# Fitting a helical minibinder to a DUF7668 domain

A binder at this site must cover greasy side chains on a strand surface while accommodating the charged and polar groups scattered among them. Burying nonpolar surface is generally favorable, but burying a charge without a partner is costly. The target is a DUF7668 domain-containing protein from an unclassified Ruminococcus, and the binder has 92 residues.

Target sequence: MTEQEAKDLAEPIIKEIVNCMADRRYDLIPDSIGFQAEGITIEDFKEWAEDYLTDNELSHYDRYGVPIDFQPQYDKSLYHQFWVDFDKSGTSFEACYDLSTDGKLNDLTLITEFVLHEDGIKVYIVDLHVM

Starting binder: PRRYSKSEIERKEAAIRSLLQELLEKLRENFPDDAEELEEVFENGSPEEVLELLERIIEEIEDEDPRLARFVKFFKRKFLQFYYNYILPELQ

Predicted starting complex, target first:
């Protein structure tokens, strides 16, 4: 699987999660998406996401794809808001998206994992990671 | 061209330092020499030396602890963004 193939596979799923966060409709995140840590529920994820907003005096998450307002001298070749990292074994990859508020990065990153099986792909939310 | 405010740069620096401490904590469990070297190079070295060290750590540990290697890659990406977007413009 190429990097572009992984991005094409992951992007609609990332978009759906991010848009659910933006709309405050965590209940619409598909049940087929698991959580890497055992015992974590969608209610735990919601609490995490909403606590981050409160703790950092942010009002909301932007929808997927809202342009980031960079300074003019910023080298965009050094920044990818959405990226993938393959496992060396080739059996999984992480797909990551930097979240934003009002077009500014809010220092929270959505991390997901795609595990490749012979009979399909399993998707897990790994973390909402600060920075 | 506009620049980030001093307070915004300070907040980003604090965030990258917090992320560094998380990485050092994870490395210390099974790769303490790497953690010690990273801590020293981060404080005393150039940004290029930090990036080179991160690449060597990734290569060294990837087979043994691939999840930690992914986290080192994550840190490397955030450090690169921090340096080239927030620090380098202020030095010029």
């Amino acid at each position: 699987m190429t990097e572009q193939e992984a991005k094409d596979l992951a992007e609609p799923i990332i978009k759906e999660i991010v848009n659910c966060m933006a709309d405050r409709r965590y209940d619409l995140i598909p049940d087929s998406i698991g959580f890497q840590a055992e015992g974590i529920t969608i209610e735990d994820f919601k609490e995490w996401a909403e606590d981050y907003l409160t703790d950092n005096e942010l009002s909301h998450y932007d929808r997927y794809g809202v342009p980031i307002d960079f300074q003019p001298q910023y080298d965009k070749s050094l920044y990818h808001q959405f990226w993938v990292d393959f496992d060396k074994s080739g059996t999984s990859f992480e797909a990551c998206y930097d979240l934003s508020t009002d077009g500014k990065l809010n220092d929270l990153t959505l991390i997901t994992e795609f595990v490749l099986h012979e009979d399909g792909i399993k998707v897990y939310i790994v973390d909402l990671h600060v920075m | 061209p506009r620049r980030y405010s001093k307070s915004e740069i300070e907040r980003k620096e604090a965030a990258i330092r917090s992320l560094l401490q998380e990485l050092l904590e994870k490395l210390r469990e099974n790769f303490p020499d790497d953690a010690e070297e990273l801590e020293e190079v981060f404080e005393n070295g150039s940004p290029e030396e930090v990036l080179e060290l991160l690449e060597r750590i990734i290569e060294e540990i990837e087979d043994e602890d691939p999840r930690l290697a992914r986290f080192v890659k994550f840190f490397k990406r955030k450090f690169l963004q921090f340096y080239y977007n927030y620090i380098l413009p202020e030095l010029q």

All structures and outcomes here come from computation, not measurement. Each trial makes one or more swaps in the baseline, the best binder so far, and is compared with it.

## The strand surface and its borders

Trial 1. Binder F74, in helix 4, rests against target W83, T109, I111, H129 and M131. What does F74Q do?

Prediction: The variant is expected to be a much weaker binder. With no reliable pose for it, the new contacts are unknown, but a polar amide is probably a poor substitute for a ring on this largely nonpolar patch.

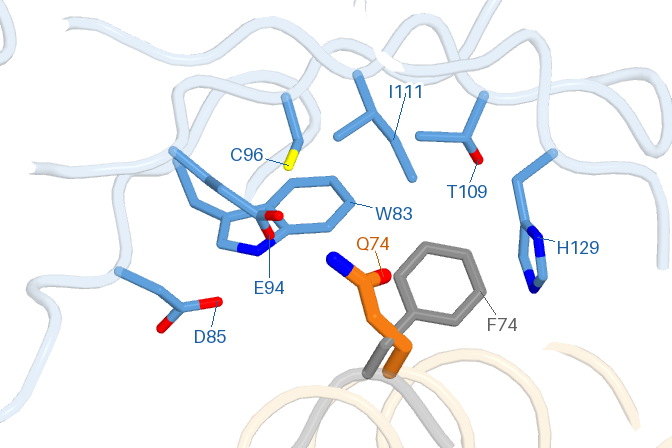
F74Q near target W83, I111 and H129, with the old side chain gray, the new one orange and target residues blue. The close-ups each come from a single predicted structure, whose polar contacts are dashed; the discussion ignores those that don't recur across predictions.

Trial 2. Binder E8 in helix 1 has no lasting target contact, while E62 in helix 3 lies against target K88. How does E8I/E62K fare?

Prediction: It comes out far behind, and the model cannot place it with confidence. A lysine beside target K88 could cause repulsion, but the paired swaps leave the cause open.

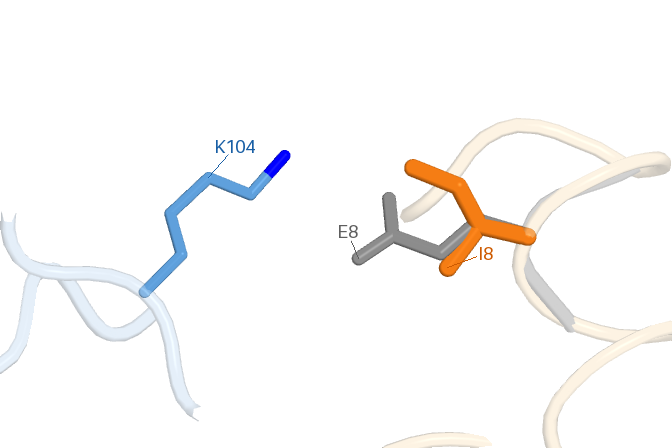
E8I near target K104, with the variant laid onto the earlier design's pose.

Trial 3. Binder L19, in helix 1, touches target M131. What follows from L19F?

Prediction: The modelled interface improves. The phenylalanine keeps the M131 contact and also reaches target H129, suggesting that a broad ring covers this spot better. Elsewhere, binder R3 gains a salt bridge to target D69. L19F enters the baseline.

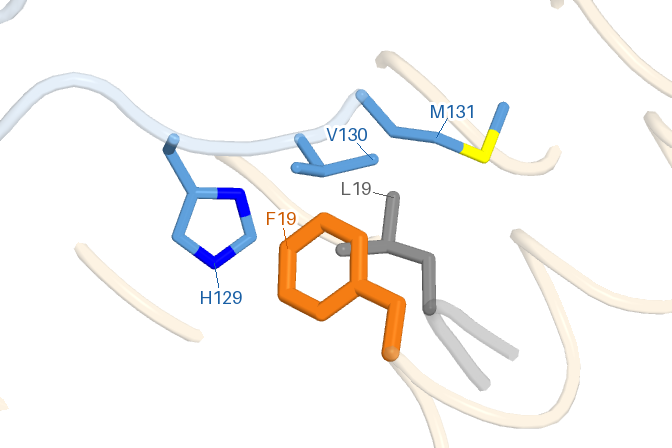
L19F beside target H129, V130 and M131.

Trial 4. Binder R70, in helix 4, lies against target E94 and pairs with target E113. What is the effect of R70F?

Prediction: Predicted affinity rises. The salt bridge goes, but the ring settles against target W83, D85, E94, C96 and I111. Covering that surface apparently outweighs the lost charge pair, although contacts also change elsewhere. R70F is carried forward.

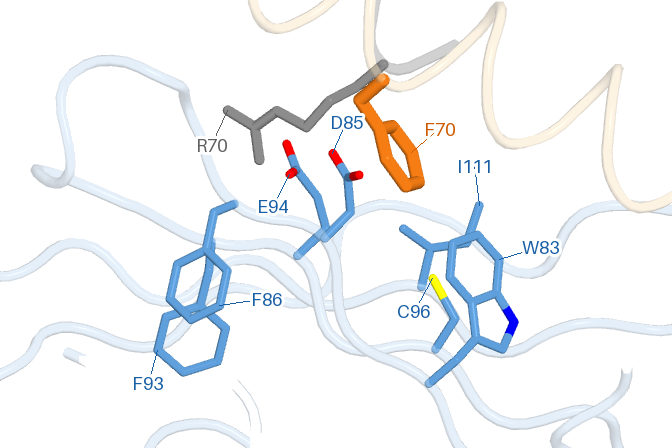
R70F among target W83, D85, E94, C96 and I111.

Trial 5. Binder R67, also in helix 4, touches target Q36 and pairs with target E113. What happens with R67I/F74M?

Prediction: The modelled interface deteriorates sharply. I67 finds no consistent partner, and M74 keeps the phenylalanine's contacts except for target M131. Either the lost salt bridge or the altered packing could be responsible.

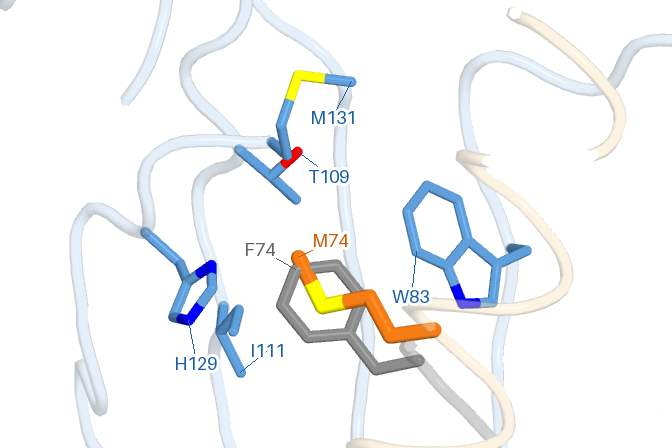
F74M facing target W83, T109, I111, H129 and M131.

## Around the target's C-terminus

Trial 6. The baseline now has phenylalanine at both 19 and 70. What does the reversal F19L do in this setting?

Prediction: It is predicted to weaken binding. Leucine still meets target M131 but no longer reaches target H129. This mirrors trial 3 and supports the idea that the ring's extra coverage matters. F19 stays.

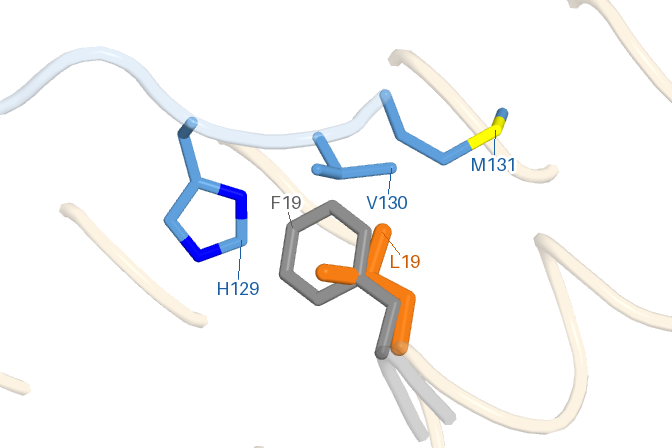
F19L next to target H129, V130 and M131.

Trial 7. Binder K12, in helix 1, forms a salt bridge with target D107. Does K12R make a difference?

Prediction: Predicted affinity is about the same. Arginine keeps both the packing and the salt bridge, so either long, positive side chain seems to serve. The baseline retains K12.

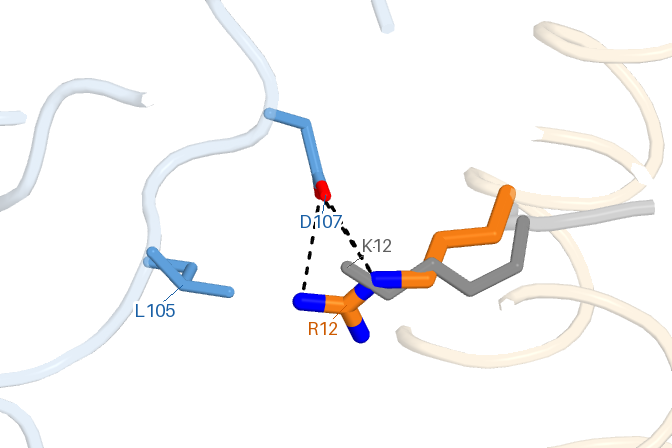
K12R near target L105 and D107.

Trial 8. Binder K78, in helix 4, pairs with target D98, hydrogen bonds to target T109 and the M131 backbone, and leans on M131. How does K78Y compare?

Prediction: It falls far behind. Tyrosine preserves only the packing against M131, and binder A15 and I16 lose touch with that residue. A hydroxyl on a rigid ring appears unable to replace an ammonium group, which carries charge and donates several hydrogen bonds.

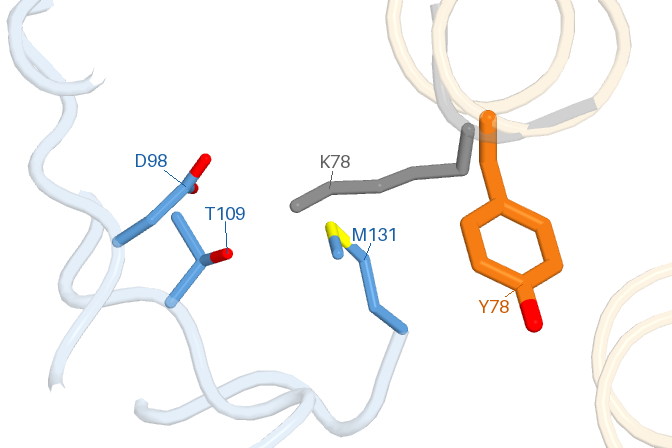
K78Y beside target D98, T109 and M131.

## Along the binder's fourth and first helices

Trial 9. Binder F70 sits on the target's strand surface. What comes of F70M?

Prediction: The modelled interface is about as good as before. Methionine keeps target D85 and E94, exchanging W83, C96 and I111 for F86 and D87, while binder F74 picks up target C96. The position seems to accept more than one bulky nonpolar shape. F70 remains.

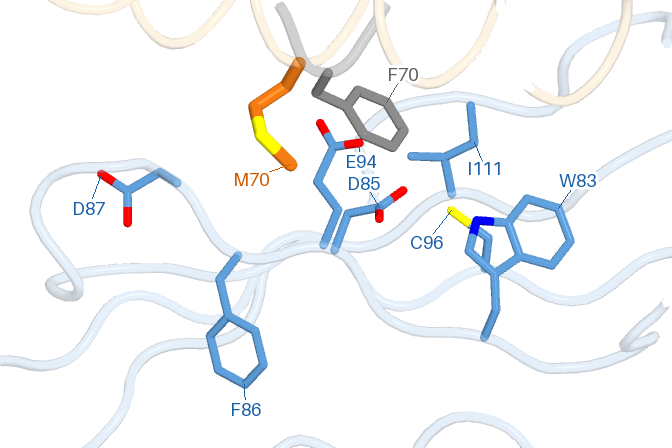
F70M among target W83, D85, F86, D87, E94, C96 and I111.

Trial 10. Farther along helix 4, binder L80 rests on Y74 in a target loop. What does L80M change?

Prediction: The two designs come out roughly level, and L80 is kept. Methionine only grazes target Y74, which suggests that close packing here contributes little or is offset elsewhere.

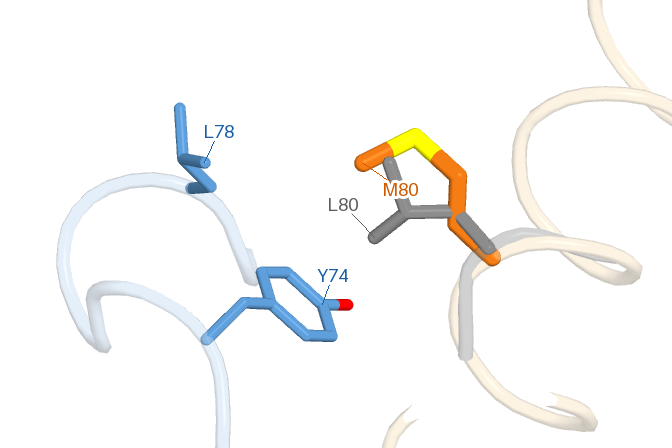
L80M near target Y74 and L78.

Trial 11. Isoleucine is compact, branched and nonpolar. How does K78I fare?

Prediction: Predicted affinity falls steeply. Like tyrosine, isoleucine touches target M131 but loses the salt bridge to target D98 and the hydrogen bonds. Two very different shapes giving the same result point to the lysine's charged tip as the important feature.

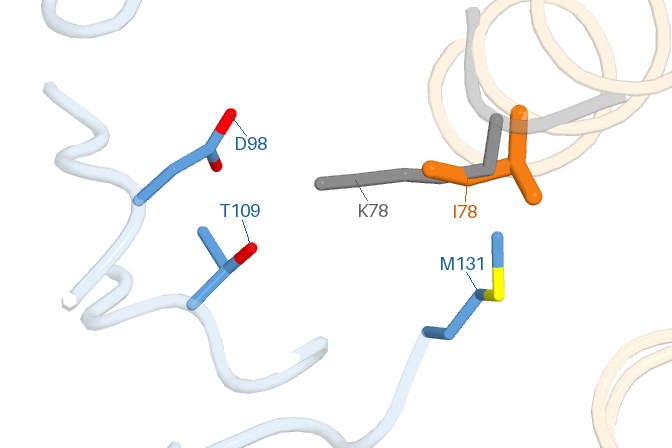
K78I beside target D98, T109 and M131.

Trial 12. Binder Q81, in helix 4, just brushes target Y74 and Y79. What is the effect of Q81E?

Prediction: Expected binding strength hardly moves. The glutamate lies against target Y79 but brings negative charge near target D98, so a packing gain and a repulsion may cancel. The baseline keeps its glutamine.

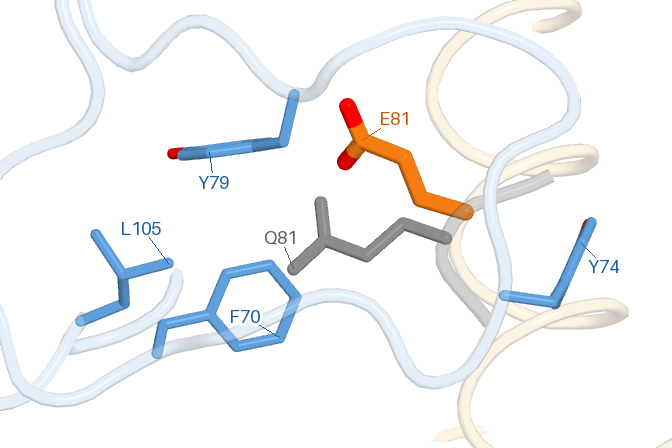
Q81E near target F70, Y74 and Y79.

Trial 13. Binder I16, in helix 1, touches target M131. What does the extra bulk of I16W do?

Prediction: It comes out about even with the baseline. Tryptophan contacts the same methionine and finds no further partner, so its added surface seems to go unused. I16 stays.

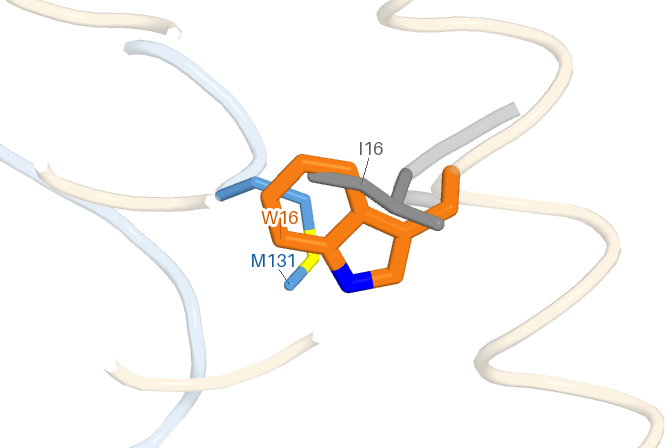
I16W next to target M131.

## The tryptophan patch and nearby charges

Trial 14. Binder R67 still pairs with target E113, and binder F74 still spans the nonpolar patch. What happens with R67K/F74L?

Prediction: The variant is expected to be a stronger binder. Yet K67 only skims target Q36 and E113, and L74 retains just target W83. Binder Y84 gains a contact with target Q73, but overall the contacts do not explain the result. Unlike trial 5, this pair keeps a positive charge at 67, though neither swap can be credited alone. Both join the baseline.

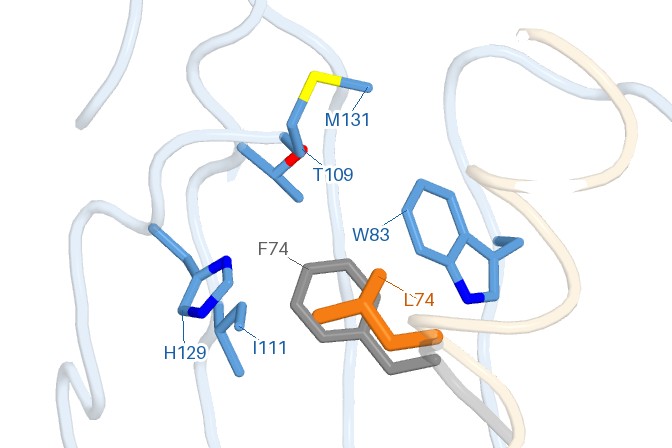
F74L facing target W83, T109, I111, H129 and M131.

Trial 15. Binder D63, in helix 3, pairs with target K88. Binder R77, in helix 4, lies against target Y79 and W83, hydrogen bonds to the target's H80 backbone and pairs with target D98. How does D63K/R77I do?

Prediction: The modelled interface deteriorates. K63 puts like charge beside K88, while I77 holds on to W83 alone. Each swap removes a salt bridge, so either or both could account for the decline. The baseline is unchanged.

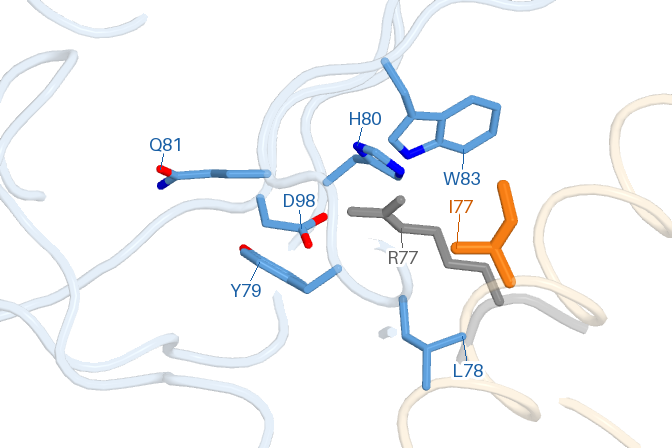
R77I near target Y79, H80, W83 and D98.

## Beside the target's H129

Trial 16. Binder E22, in helix 1, hydrogen bonds to target H129. What does E22H do?

Prediction: It is predicted to weaken binding greatly. The new histidine makes no stable target contact. Binder K78 also loses its links to target D98 and the M131 backbone, suggesting that E22 helps position the wider interface.

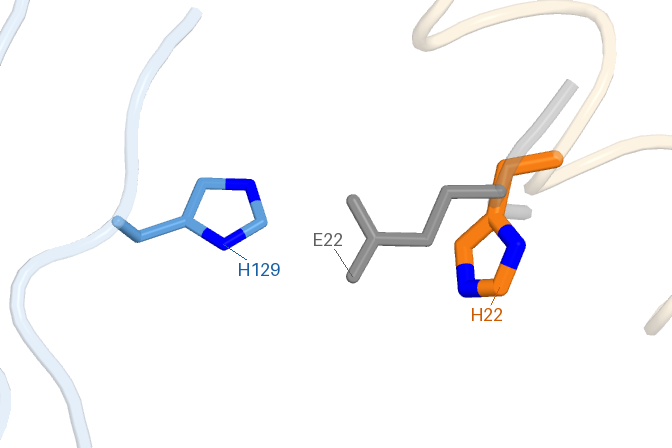
E22H near target H129.

Trial 17. Asparagine is polar too, but shorter than glutamate and neutral. What follows from E22N?

Prediction: This variant comes out far behind. N22 has no lasting partner, the binder shifts on the target, and binder K78 again parts from target D98. Polarity alone seems insufficient, and glutamate's reach, charge or both probably matter. E22 stays.

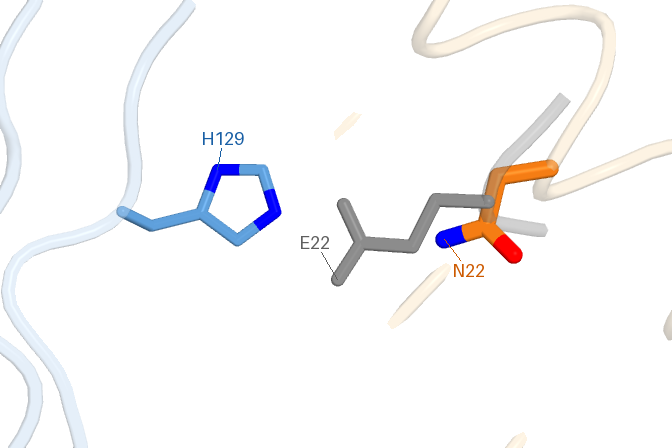
E22N near target H129.

## The interface as a whole

The best design carries L19F/R67K/R70F/F74L. It comes out far ahead of the starting binder in the prediction, with a confidently modelled interface.

Final binder: PRRYSKSEIERKEAAIRSFLQELLEKLRENFPDDAEELEEVFENGSPEEVLELLERIIEEIEDEDPKLAFFVKLFKRKFLQFYYNYILPELQ

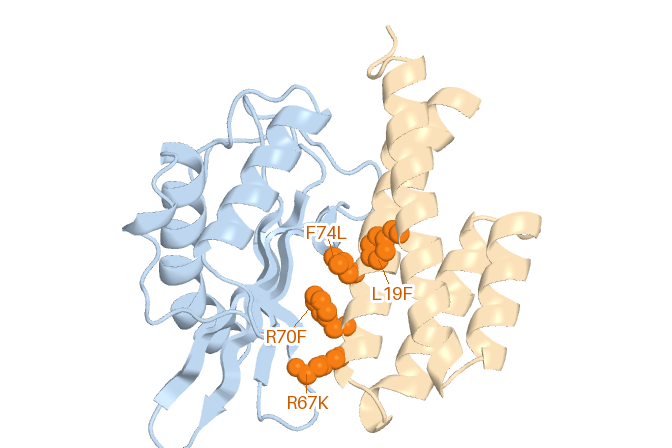
The final complex, with the target pale blue, the binder pale orange and side chains that differ from the start as orange spheres.

The predictions favor nonpolar packing held in place by specific polar contacts. They prefer phenylalanine to leucine at binder position 19, against target H129 and M131, and a bulky nonpolar residue at 70, phenylalanine or methionine, on the strand surface. At 74 they favor a nonpolar side chain against target W83, with leucine tried only alongside K67.

The clearest polar preferences are lysine at binder position 78, for target D98, T109 and the M131 backbone, and glutamate at 22, for target H129. Keeping binder D63 opposite target K88 and binder R77 opposite target D98 also looks prudent, though those were changed only together. Binder positions 12, 16, 80 and 81 tolerate the swaps tried without a predicted gain.

The predictions argue against glutamine at 74, uncharged replacements at 22 or 78 and, less certainly, lysines facing target K88.